Engineer: The target is a DUF305 domain-containing protein from Streptomyces.

Target sequence: DADALAGALMPGMATDAQLDELRRASGRKAEVLYLKLMTEHHRGGVHMAQGCVERCSVEVERNLAQGMVDAQESEILLMADMHRKRGATA

Starting minibinder: MTKEEKEKVKRDIELSVLDILMKKKMGLPINIKMIIQSLKMIEVFYGVSYETIKRLVKELEKEYPGNIKEALEELEPIVEKLIEEEEQ

Here is the predicted structure of the unmutated complex.
């Protein structure tokens, strides 16, 4: 099971270490960490949801997954823009 | 629900909470539709009821080192609505 191997490829792909770092950070550092972590999270979520769009046998689940793909891709674009505005390199 | 599954679900919930908190601090819009869909995905993929999600949200509030009230004001009503819809 590829999901069990990586941990970082699952929904909520943030590791315990990444969450601990974010919990301790403040100000601009916290904002940059949040943007990086959430961008990675949304990309993992898109990958997983796209898999369901293609392979889930239940139509309701496929429709839900398609909605997630659309919403998370929109969030990725927003966060990339905010990350750039925070002065982080692309 | 195994201990590993519980921790993964709590991690996903915490990410939603942090997302809401940071968006409010940064003046960005909260994506309510995405939050709803994320909760539905948790229910589908982990087999975790919305009642269990509600309990885990309360556990997170007790365990979180900072104030997450503003995020819970957005998140808790959404969870309650999902519970109500499922009971119908």
């Amino acid at each position: 099971d590829a999901d069990a191997l990586a941990g970082a490829l699952m929904p909520g792909m943030a590791t315990d270490a990444q969450l601990d770092e974010l919990r301790r950070a403040s100000g601009r550092k916290a904002e940059v960490l949040y943007l990086k972590l959430m961008t990675e999270h949304h990309r993992g979520g898109v990958h997983m949801a796209q898999g369901c769009v293609e392979r889930c046998s239940v139509e309701v689940e496929r429709n839900l997954a398609q909605g997630m793909v659309d919403a998370q891709e929109s969030e990725i674009l927003l966060m990339a823009d905010m990350h750039r505005k925070r002065g982080a390199t692309a | 629900m195994t201990k590993e599954e519980k921790e993964k679900v709590k991690r996903d919930i915490e990410l939603s909470v942090l997302d809401i908190l940071m968006k409010k601090k940064m003046g960005l819009p909260i994506n309510i539709k995405m939050i709803i869909q994320s909760l539905k995905m948790i229910e589908v993929f982990y087999g975790v009821s919305y009642e269990t999600i509600k309990r885990l949200v309360k556990e997170l509030e007790k365990e979180y080192p900072g104030n997450i009230k503003e995020a819970l004001e957005e998140l808790e009503p959404i969870v309650e609505k999902l519970i109500e819809e499922e009971e119908q």

Analyst: Every structure and outcome here is a prediction, with no measured affinity behind it.

Engineer: The first mutant is L15R+L18P+D19N, all in the binder's first helix. Leu15 rests against target Ala14, Met38 and His41, Leu18 meets target Leu22, and Asp19 hydrogen-bonds to target Tyr34 while touching Met38. How does it fare?

Analyst: It ranks lower than the starting design, and no reliable bound structure emerges. A charge in a largely nonpolar patch and a proline inside a helix are both plausible liabilities, but this mutant cannot separate the replacements.

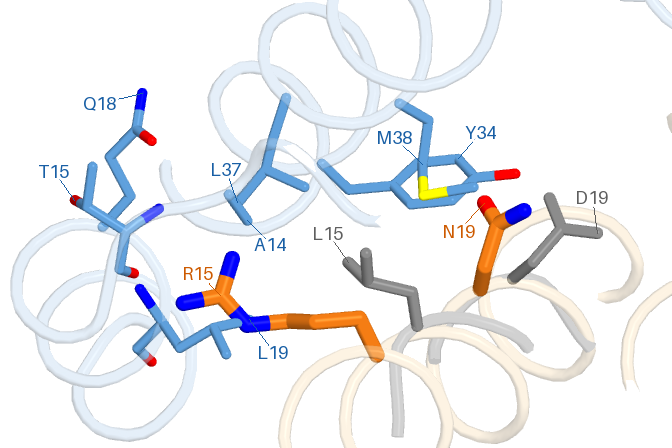
L15R and D19N overlaid on the earlier pose near target Ala14, Tyr34 and Met38, with old side chains gray, new ones orange and target residues blue. Throughout, dashed lines are the polar contacts of just the one model drawn; the description keeps to bonds found in a majority of the models.

Engineer: What about M26H? Binder Met26, at the end of that helix, lies against target Glu31, Tyr34, Leu35 and Met82.

Analyst: That underperforms in silico, and its placement on the target is uncertain. A rigid, polar ring may follow this surface less well than a flexible, nonpolar methionine.

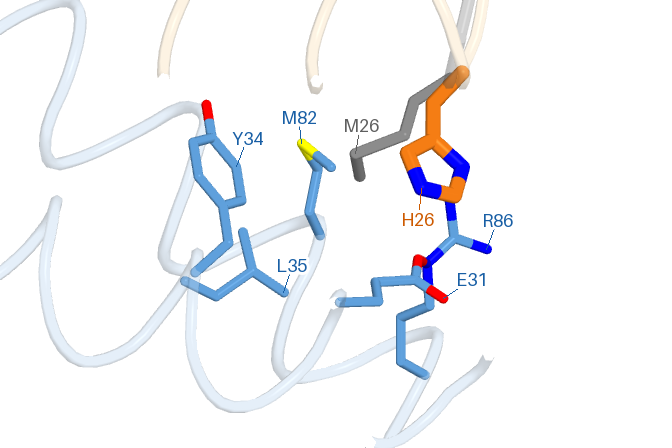
M26H beside target Glu31, Tyr34, Leu35 and Met82.

Engineer: L21Y changes a first-helix residue that has no consistent contact with the target.

Analyst: It ranks about the same, so the parent sequence stays. Tyr21 finds no lasting partner either. The salt bridge from binder Glu14 to target Arg23 disappears, which suggests that pair is dispensable in this setting.

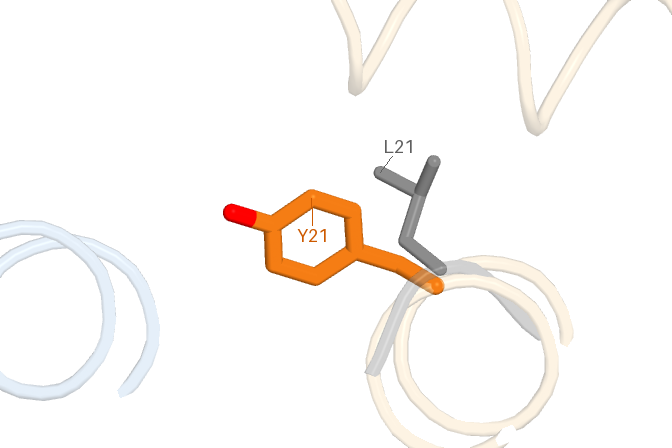
L21Y with the old binder overlaid on the new pose and no target residue close enough to draw.

Engineer: And M22F? Binder Met22 sits against target Ala30, Glu31 and Tyr34.

Analyst: The mutant ranks worse, with no trustworthy pose. Phenylalanine keeps the position nonpolar, but its stiffer ring may be hard to accommodate among the parent sequence's present side chains.

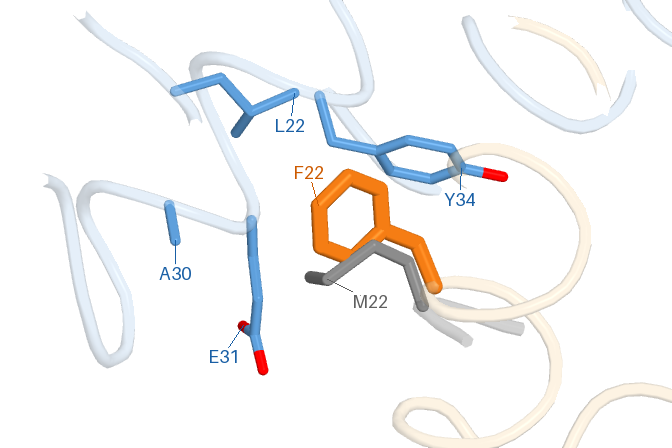
M22F overlaid on the earlier pose near target Leu22, Ala30, Glu31 and Tyr34.

Engineer: Take E14Y+D19E+F45I. Binder Glu14 pairs with target Arg23, Asp19 bonds to target Tyr34, and Phe45, in the second helix, touches target Met48.

Analyst: This combination ranks lower and has no dependable docking. It removes a charge pair, lengthens a hydrogen-bonding side chain and trades a ring for a branched chain. Any of those could be responsible.

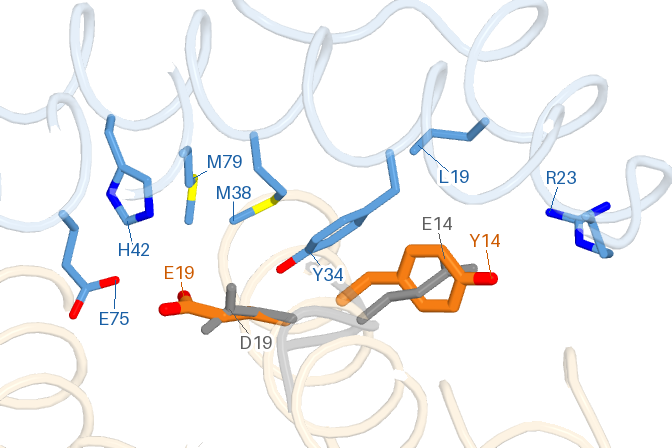
D19E and E14Y with target Arg23, Tyr34, Met38 and Glu75.

Engineer: What does D19N do alone? Besides contacting target Tyr34 and Met38, binder Asp19 is close to the like charge of target Glu75.

Analyst: It underperforms in silico, leaving the binding mode unresolved. Removing the charge might seem to relieve repulsion, but a carboxylate may accept the hydrogen bond from Tyr34 better than an amide does.

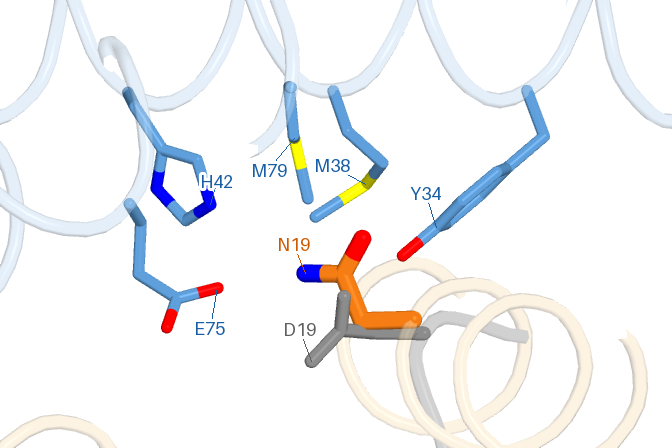
D19N overlaid on the earlier pose near target Tyr34, Met38 and Glu75.

Engineer: Next is D12E. Binder Asp12, in the first helix, only grazes target His41.

Analyst: The ranking is essentially level, and the replacement is not kept. Glu12 forms a hydrogen bond to His41, presumably through its longer reach, but an added bond need not improve a design.

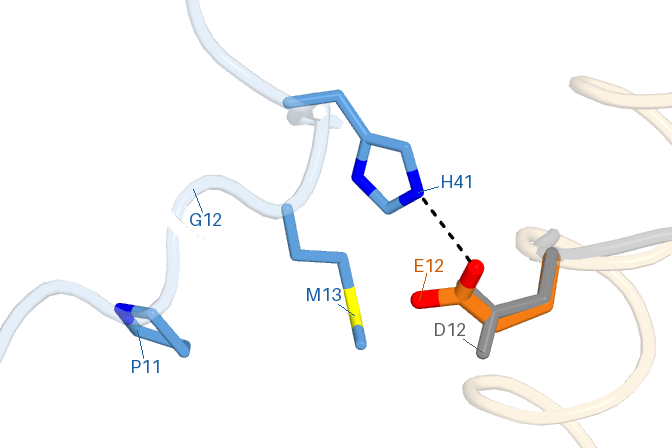
D12E beside target Met13 and His41.

Engineer: How about D12Y+L15A+M22F? Binder Asp12 skims target His41, Leu15 meets target Ala14, Met38 and His41, and Met22 meets target Ala30, Glu31 and Tyr34.

Analyst: It ranks worse, and the complex is too uncertain to read. Alanine could leave a gap at position 15, though M22F already lowers the ranking alone and the tyrosine's effect is unknown.

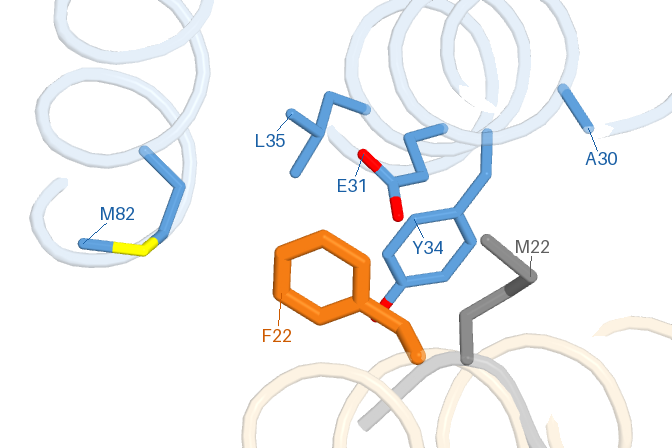
M22F overlaid on the earlier pose near target Ala30, Glu31 and Tyr34.

Engineer: Consider E14L+K23L+V44P. Binder Glu14 and Lys23 form salt bridges with target Arg23 and Glu75 respectively, and Val44 in the second helix touches target Glu61.

Analyst: The mutant ranks below the parent sequence, without a credible bound arrangement. Leucines cannot make those charge pairs, and proline may distort the helix, but their separate costs are unclear.

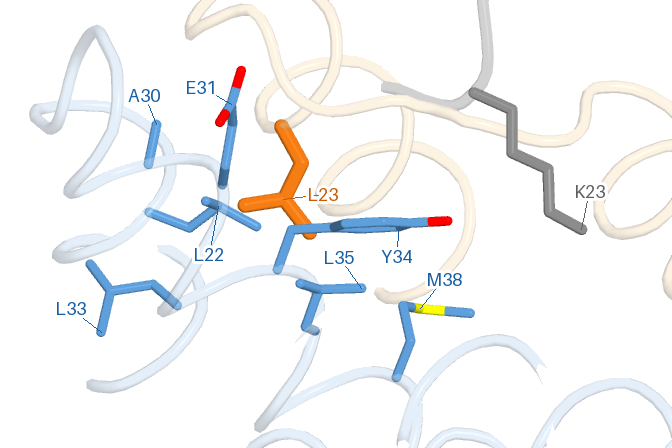
K23L overlaid on the earlier pose near target Glu31, Tyr34 and Met38.

Engineer: Then L15V+M26K+M34L. Binder Leu15 contacts target Ala14, Met38 and His41, and Met26 contacts target Glu31, Tyr34, Leu35 and Met82. In the second helix, Met34 lies against target His42, Ala71, Gln72 and Glu75.

Analyst: This ranks lower, with no settled pose. Valine and leucine shorten the reach at their positions, while lysine brings charge to a partly nonpolar surface. No one replacement can be singled out.

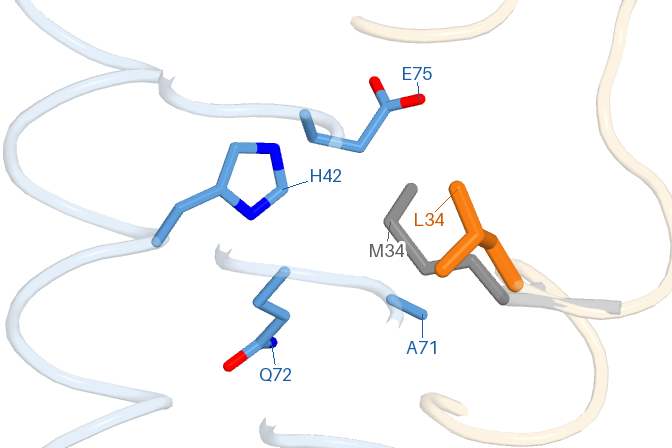
M34L overlaid on the earlier pose near target His42, Ala71, Gln72 and Glu75.

Engineer: What happens with L15M+M22F+E80D? Binder Leu15 touches target Ala14, Met38 and His41, and Met22 touches target Ala30, Glu31 and Tyr34. Glu80, in the fourth helix, has no regular target partner.

Analyst: It ranks far higher and becomes the parent sequence, with all three replacements carried forward. Met15 keeps the leucine's partners, Phe22 keeps the methionine's and adds target Leu22, and Asp80 makes no lasting contact. Binder Asp19 loses its nonpolar contact with target Tyr34 but keeps the hydrogen bond.

Since M22F alone ranks lower, its effect depends on its company. Perhaps the flexible Met15 lets the helix settle so that the ring fits, but neither L15M nor E80D is isolated.

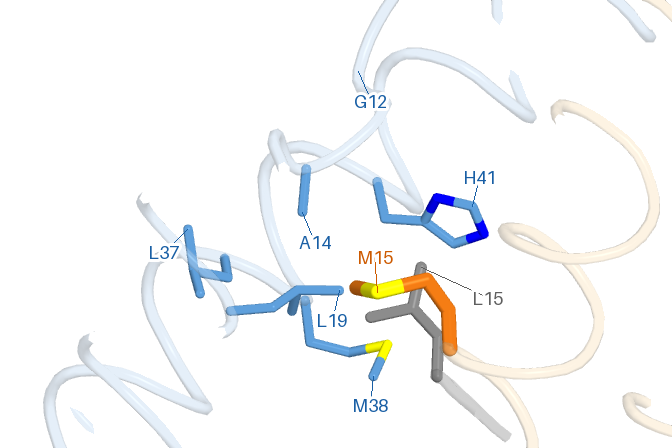
L15M among target Ala14, Leu19, Met38 and His41.

Engineer: From that parent sequence comes M15L+F22M+F45L. Binder Met15 meets target Ala14, Met38 and His41, Phe22 meets target Leu22, Ala30, Glu31 and Tyr34, and Phe45 meets target Met48.

Analyst: It ranks far lower. Leu15 retains only His41, Met22 lacks the contact with target Leu22, and Leu45 shifts from Met48 to target Leu5 and Leu9. Binder Asp19 rests against target Tyr34 again. The thinner packing along the first helix fits a useful role for Met15 with Phe22, although F45L could contribute to the drop.

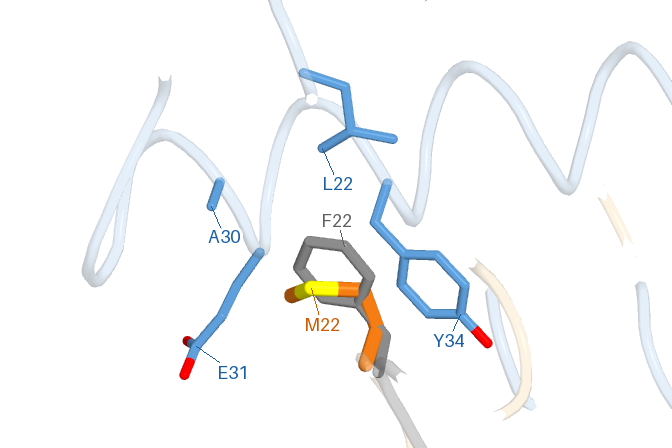
F22M beside target Leu22, Ala30, Glu31 and Tyr34.

Engineer: What about E61K? The binder's own Glu61, in its third helix, makes no persistent contact with the target.

Analyst: The mutant underperforms by a wide margin in silico and cannot be placed reliably. Interface contacts don't explain this. Reversing the charge might disturb interactions within the binder.

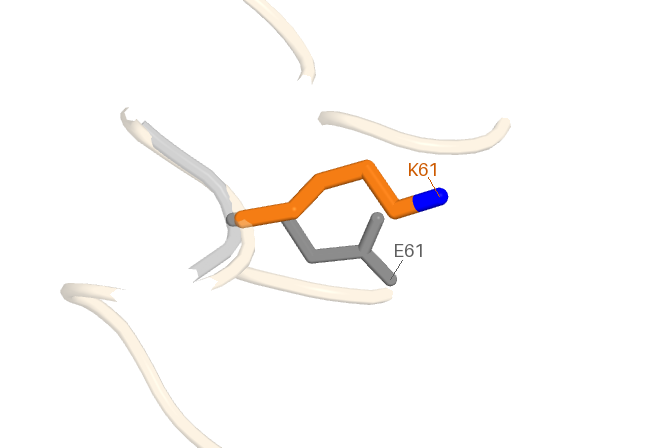
E61K overlaid on the earlier pose, with no target residue close enough to draw.

Engineer: P65W alters a binder loop, where Pro65 touches target Arg23.

Analyst: It ranks much worse. Trp65 has no stable target contact. The binder also loses the Glu14 salt bridge to target Arg23, the Asn31 hydrogen bond to target Glu75 and the Met34 contact with target His42. Such scattered losses suggest that proline shapes the loop in a way that helps seat the whole binder.

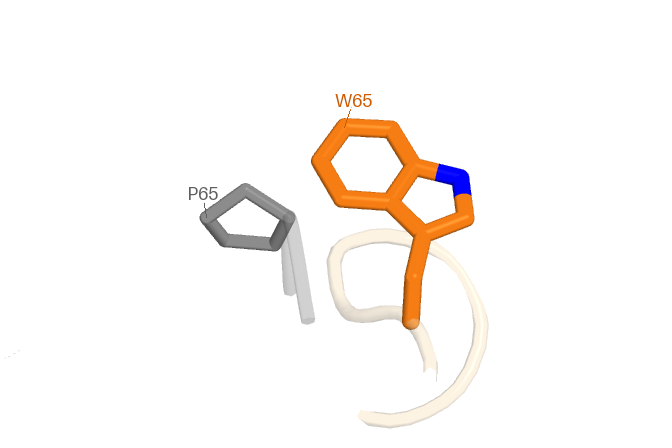
P65W with the old binder overlaid on the new pose and no target residue close enough to draw.

Engineer: How does M15L+F22I+T52E compare? Binder Met15 lies against target Ala14, Met38 and His41, and Phe22 against target Leu22, Ala30, Glu31 and Tyr34. Thr52, in the third helix, has no steady partner on the target.

Analyst: It ranks far below the parent sequence, and no convincing complex forms. Giving up Met15 and Phe22 together again accompanies a large drop, possibly from poorer fit, but the new charge at position 52 could matter too.

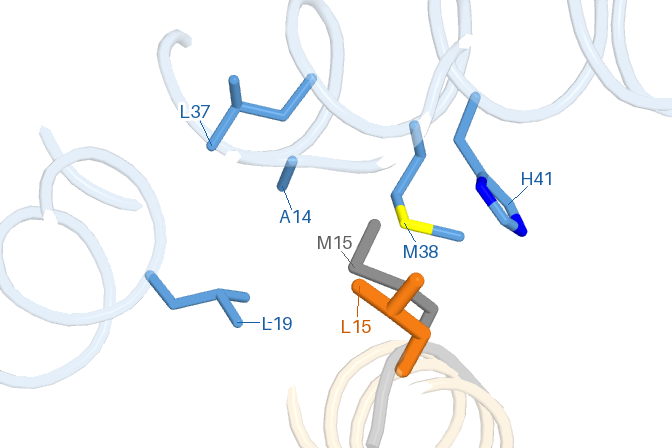
M15L near target Ala14, Met38 and His41.

Engineer: And K23L by itself? Binder Lys23 makes a salt bridge with target Glu75.

Analyst: That ranks far worse, with the pose left in doubt. Leucine cannot pair with Glu75. The lysine may also offset the repulsion between that glutamate and binder Asp19, so losing it could cost more than the bridge alone.

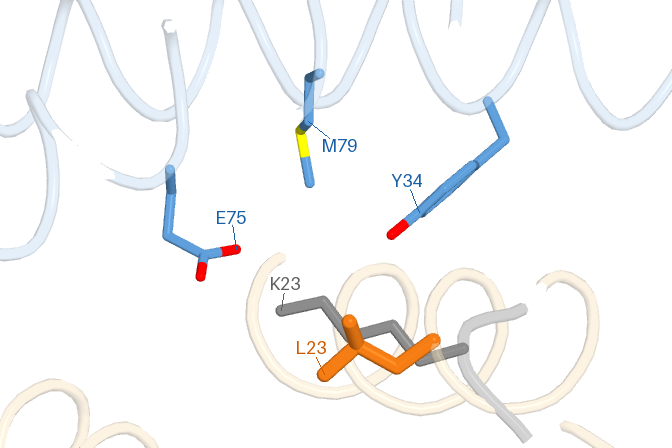
K23L overlaid on the earlier pose near target Tyr34, Glu75 and Met79.

Engineer: F45Y adds a hydroxyl to binder Phe45, which leans on target Met48.

Analyst: The mutant ranks much lower. Tyr45 keeps Met48, touches target Ala8 and Leu9, and hydrogen-bonds to their backbone. However, binder Met41 loses target Ala65, and binder Val44 loses target Glu61. Satisfying the hydroxyl may pull the second helix away from its other partners.

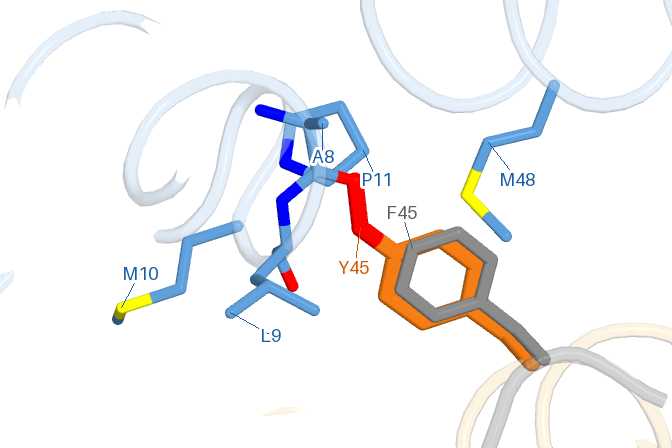
F45Y near target Ala8, Leu9 and Met48, with the old binder overlaid on the new pose.

Engineer: What of D19K? Binder Asp19 hydrogen-bonds to target Tyr34, touches Met38 and sits near the negative Glu75.

Analyst: It underperforms heavily in silico and yields no reliable structure for the complex. Lysine might seem to complement Glu75, but it cannot accept a hydrogen bond from Tyr34 and would sit near binder Lys23. With the asparagine and glutamate mutants also ranking lower, the site seems to suit a short carboxylate, though glutamate appears only in combination.

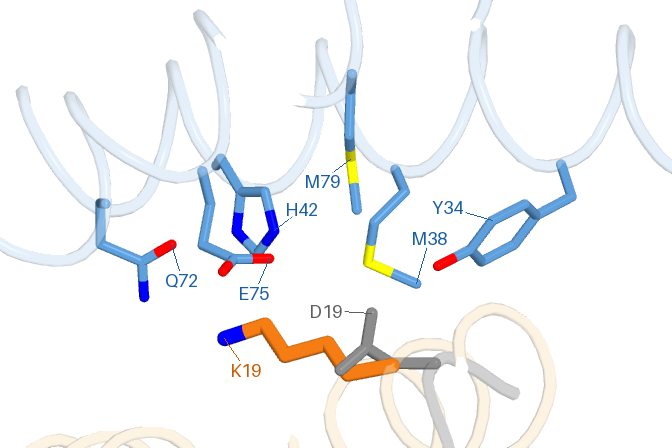
D19K overlaid on the earlier pose near target Tyr34, Met38 and Glu75.

Engineer: Take L18I. Binder Leu18, in the first helix, contacts target Leu22.

Analyst: It outperforms the parent sequence in silico and is kept. Ile18 retains target Leu22 and also reaches target Leu19. The side chain is equally large and still nonpolar, so the gain probably comes from a branching pattern that better fits these leucines.

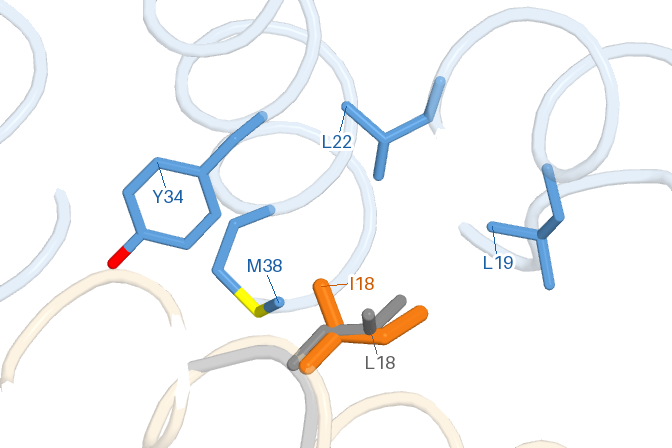
L18I beside target Leu19, Leu22, Tyr34 and Met38.

Engineer: Which design is best overall?

Analyst: The one carrying L15M+L18I+M22F+E80D. It ranks far higher than the start, and its interface is predicted with confidence.

Final sequence: MTKEEKEKVKRDIEMSVIDILFKKKMGLPINIKMIIQSLKMIEVFYGVSYETIKRLVKELEKEYPGNIKEALEELEPIVDKLIEEEEQ

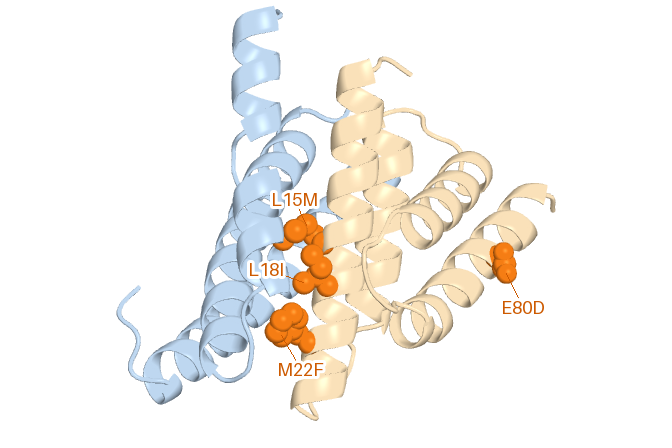
The whole final complex, with the target pale blue, the binder pale orange and side chains that differ from the start as orange spheres.

Engineer: So what does this target want from a binder?

Analyst: The predictions favor a closely fitted nonpolar stripe on the binder's first helix. Flexible Met15 meets target Ala14, Met38 and His41, and branched Ile18 meets target Leu19 and Leu22. Aromatic Phe22 covers target Leu22, Ala30, Glu31 and Tyr34, though it is favored only alongside Met15 and Asp80. Met26 extends the stripe along target Glu31 and Tyr34.

Beside that stripe, they favor a short acid at binder position 19 for target Tyr34 and a positive side chain at 23 for target Glu75. Binder Arg11 also pairs with target Asp16, but is never varied.

On the second helix, the modelled interface uses binder Met34 near target His42 and Ala71, Met41 against target Leu64 and Met68, and an unhydroxylated ring at 45 against target Met48 and Cys52.

The predictions argue against neutralizing Asp19 or Lys23, putting histidine at 26, or placing tryptophan in Pro65's loop position. They also disfavor positive charge at binder position 19, and at 61 even though it makes no steady target contact. Extra hydrogen bonds bring no predicted gain at position 12 and accompany a large loss at 45, so preserving the existing fit appears to matter more than adding them.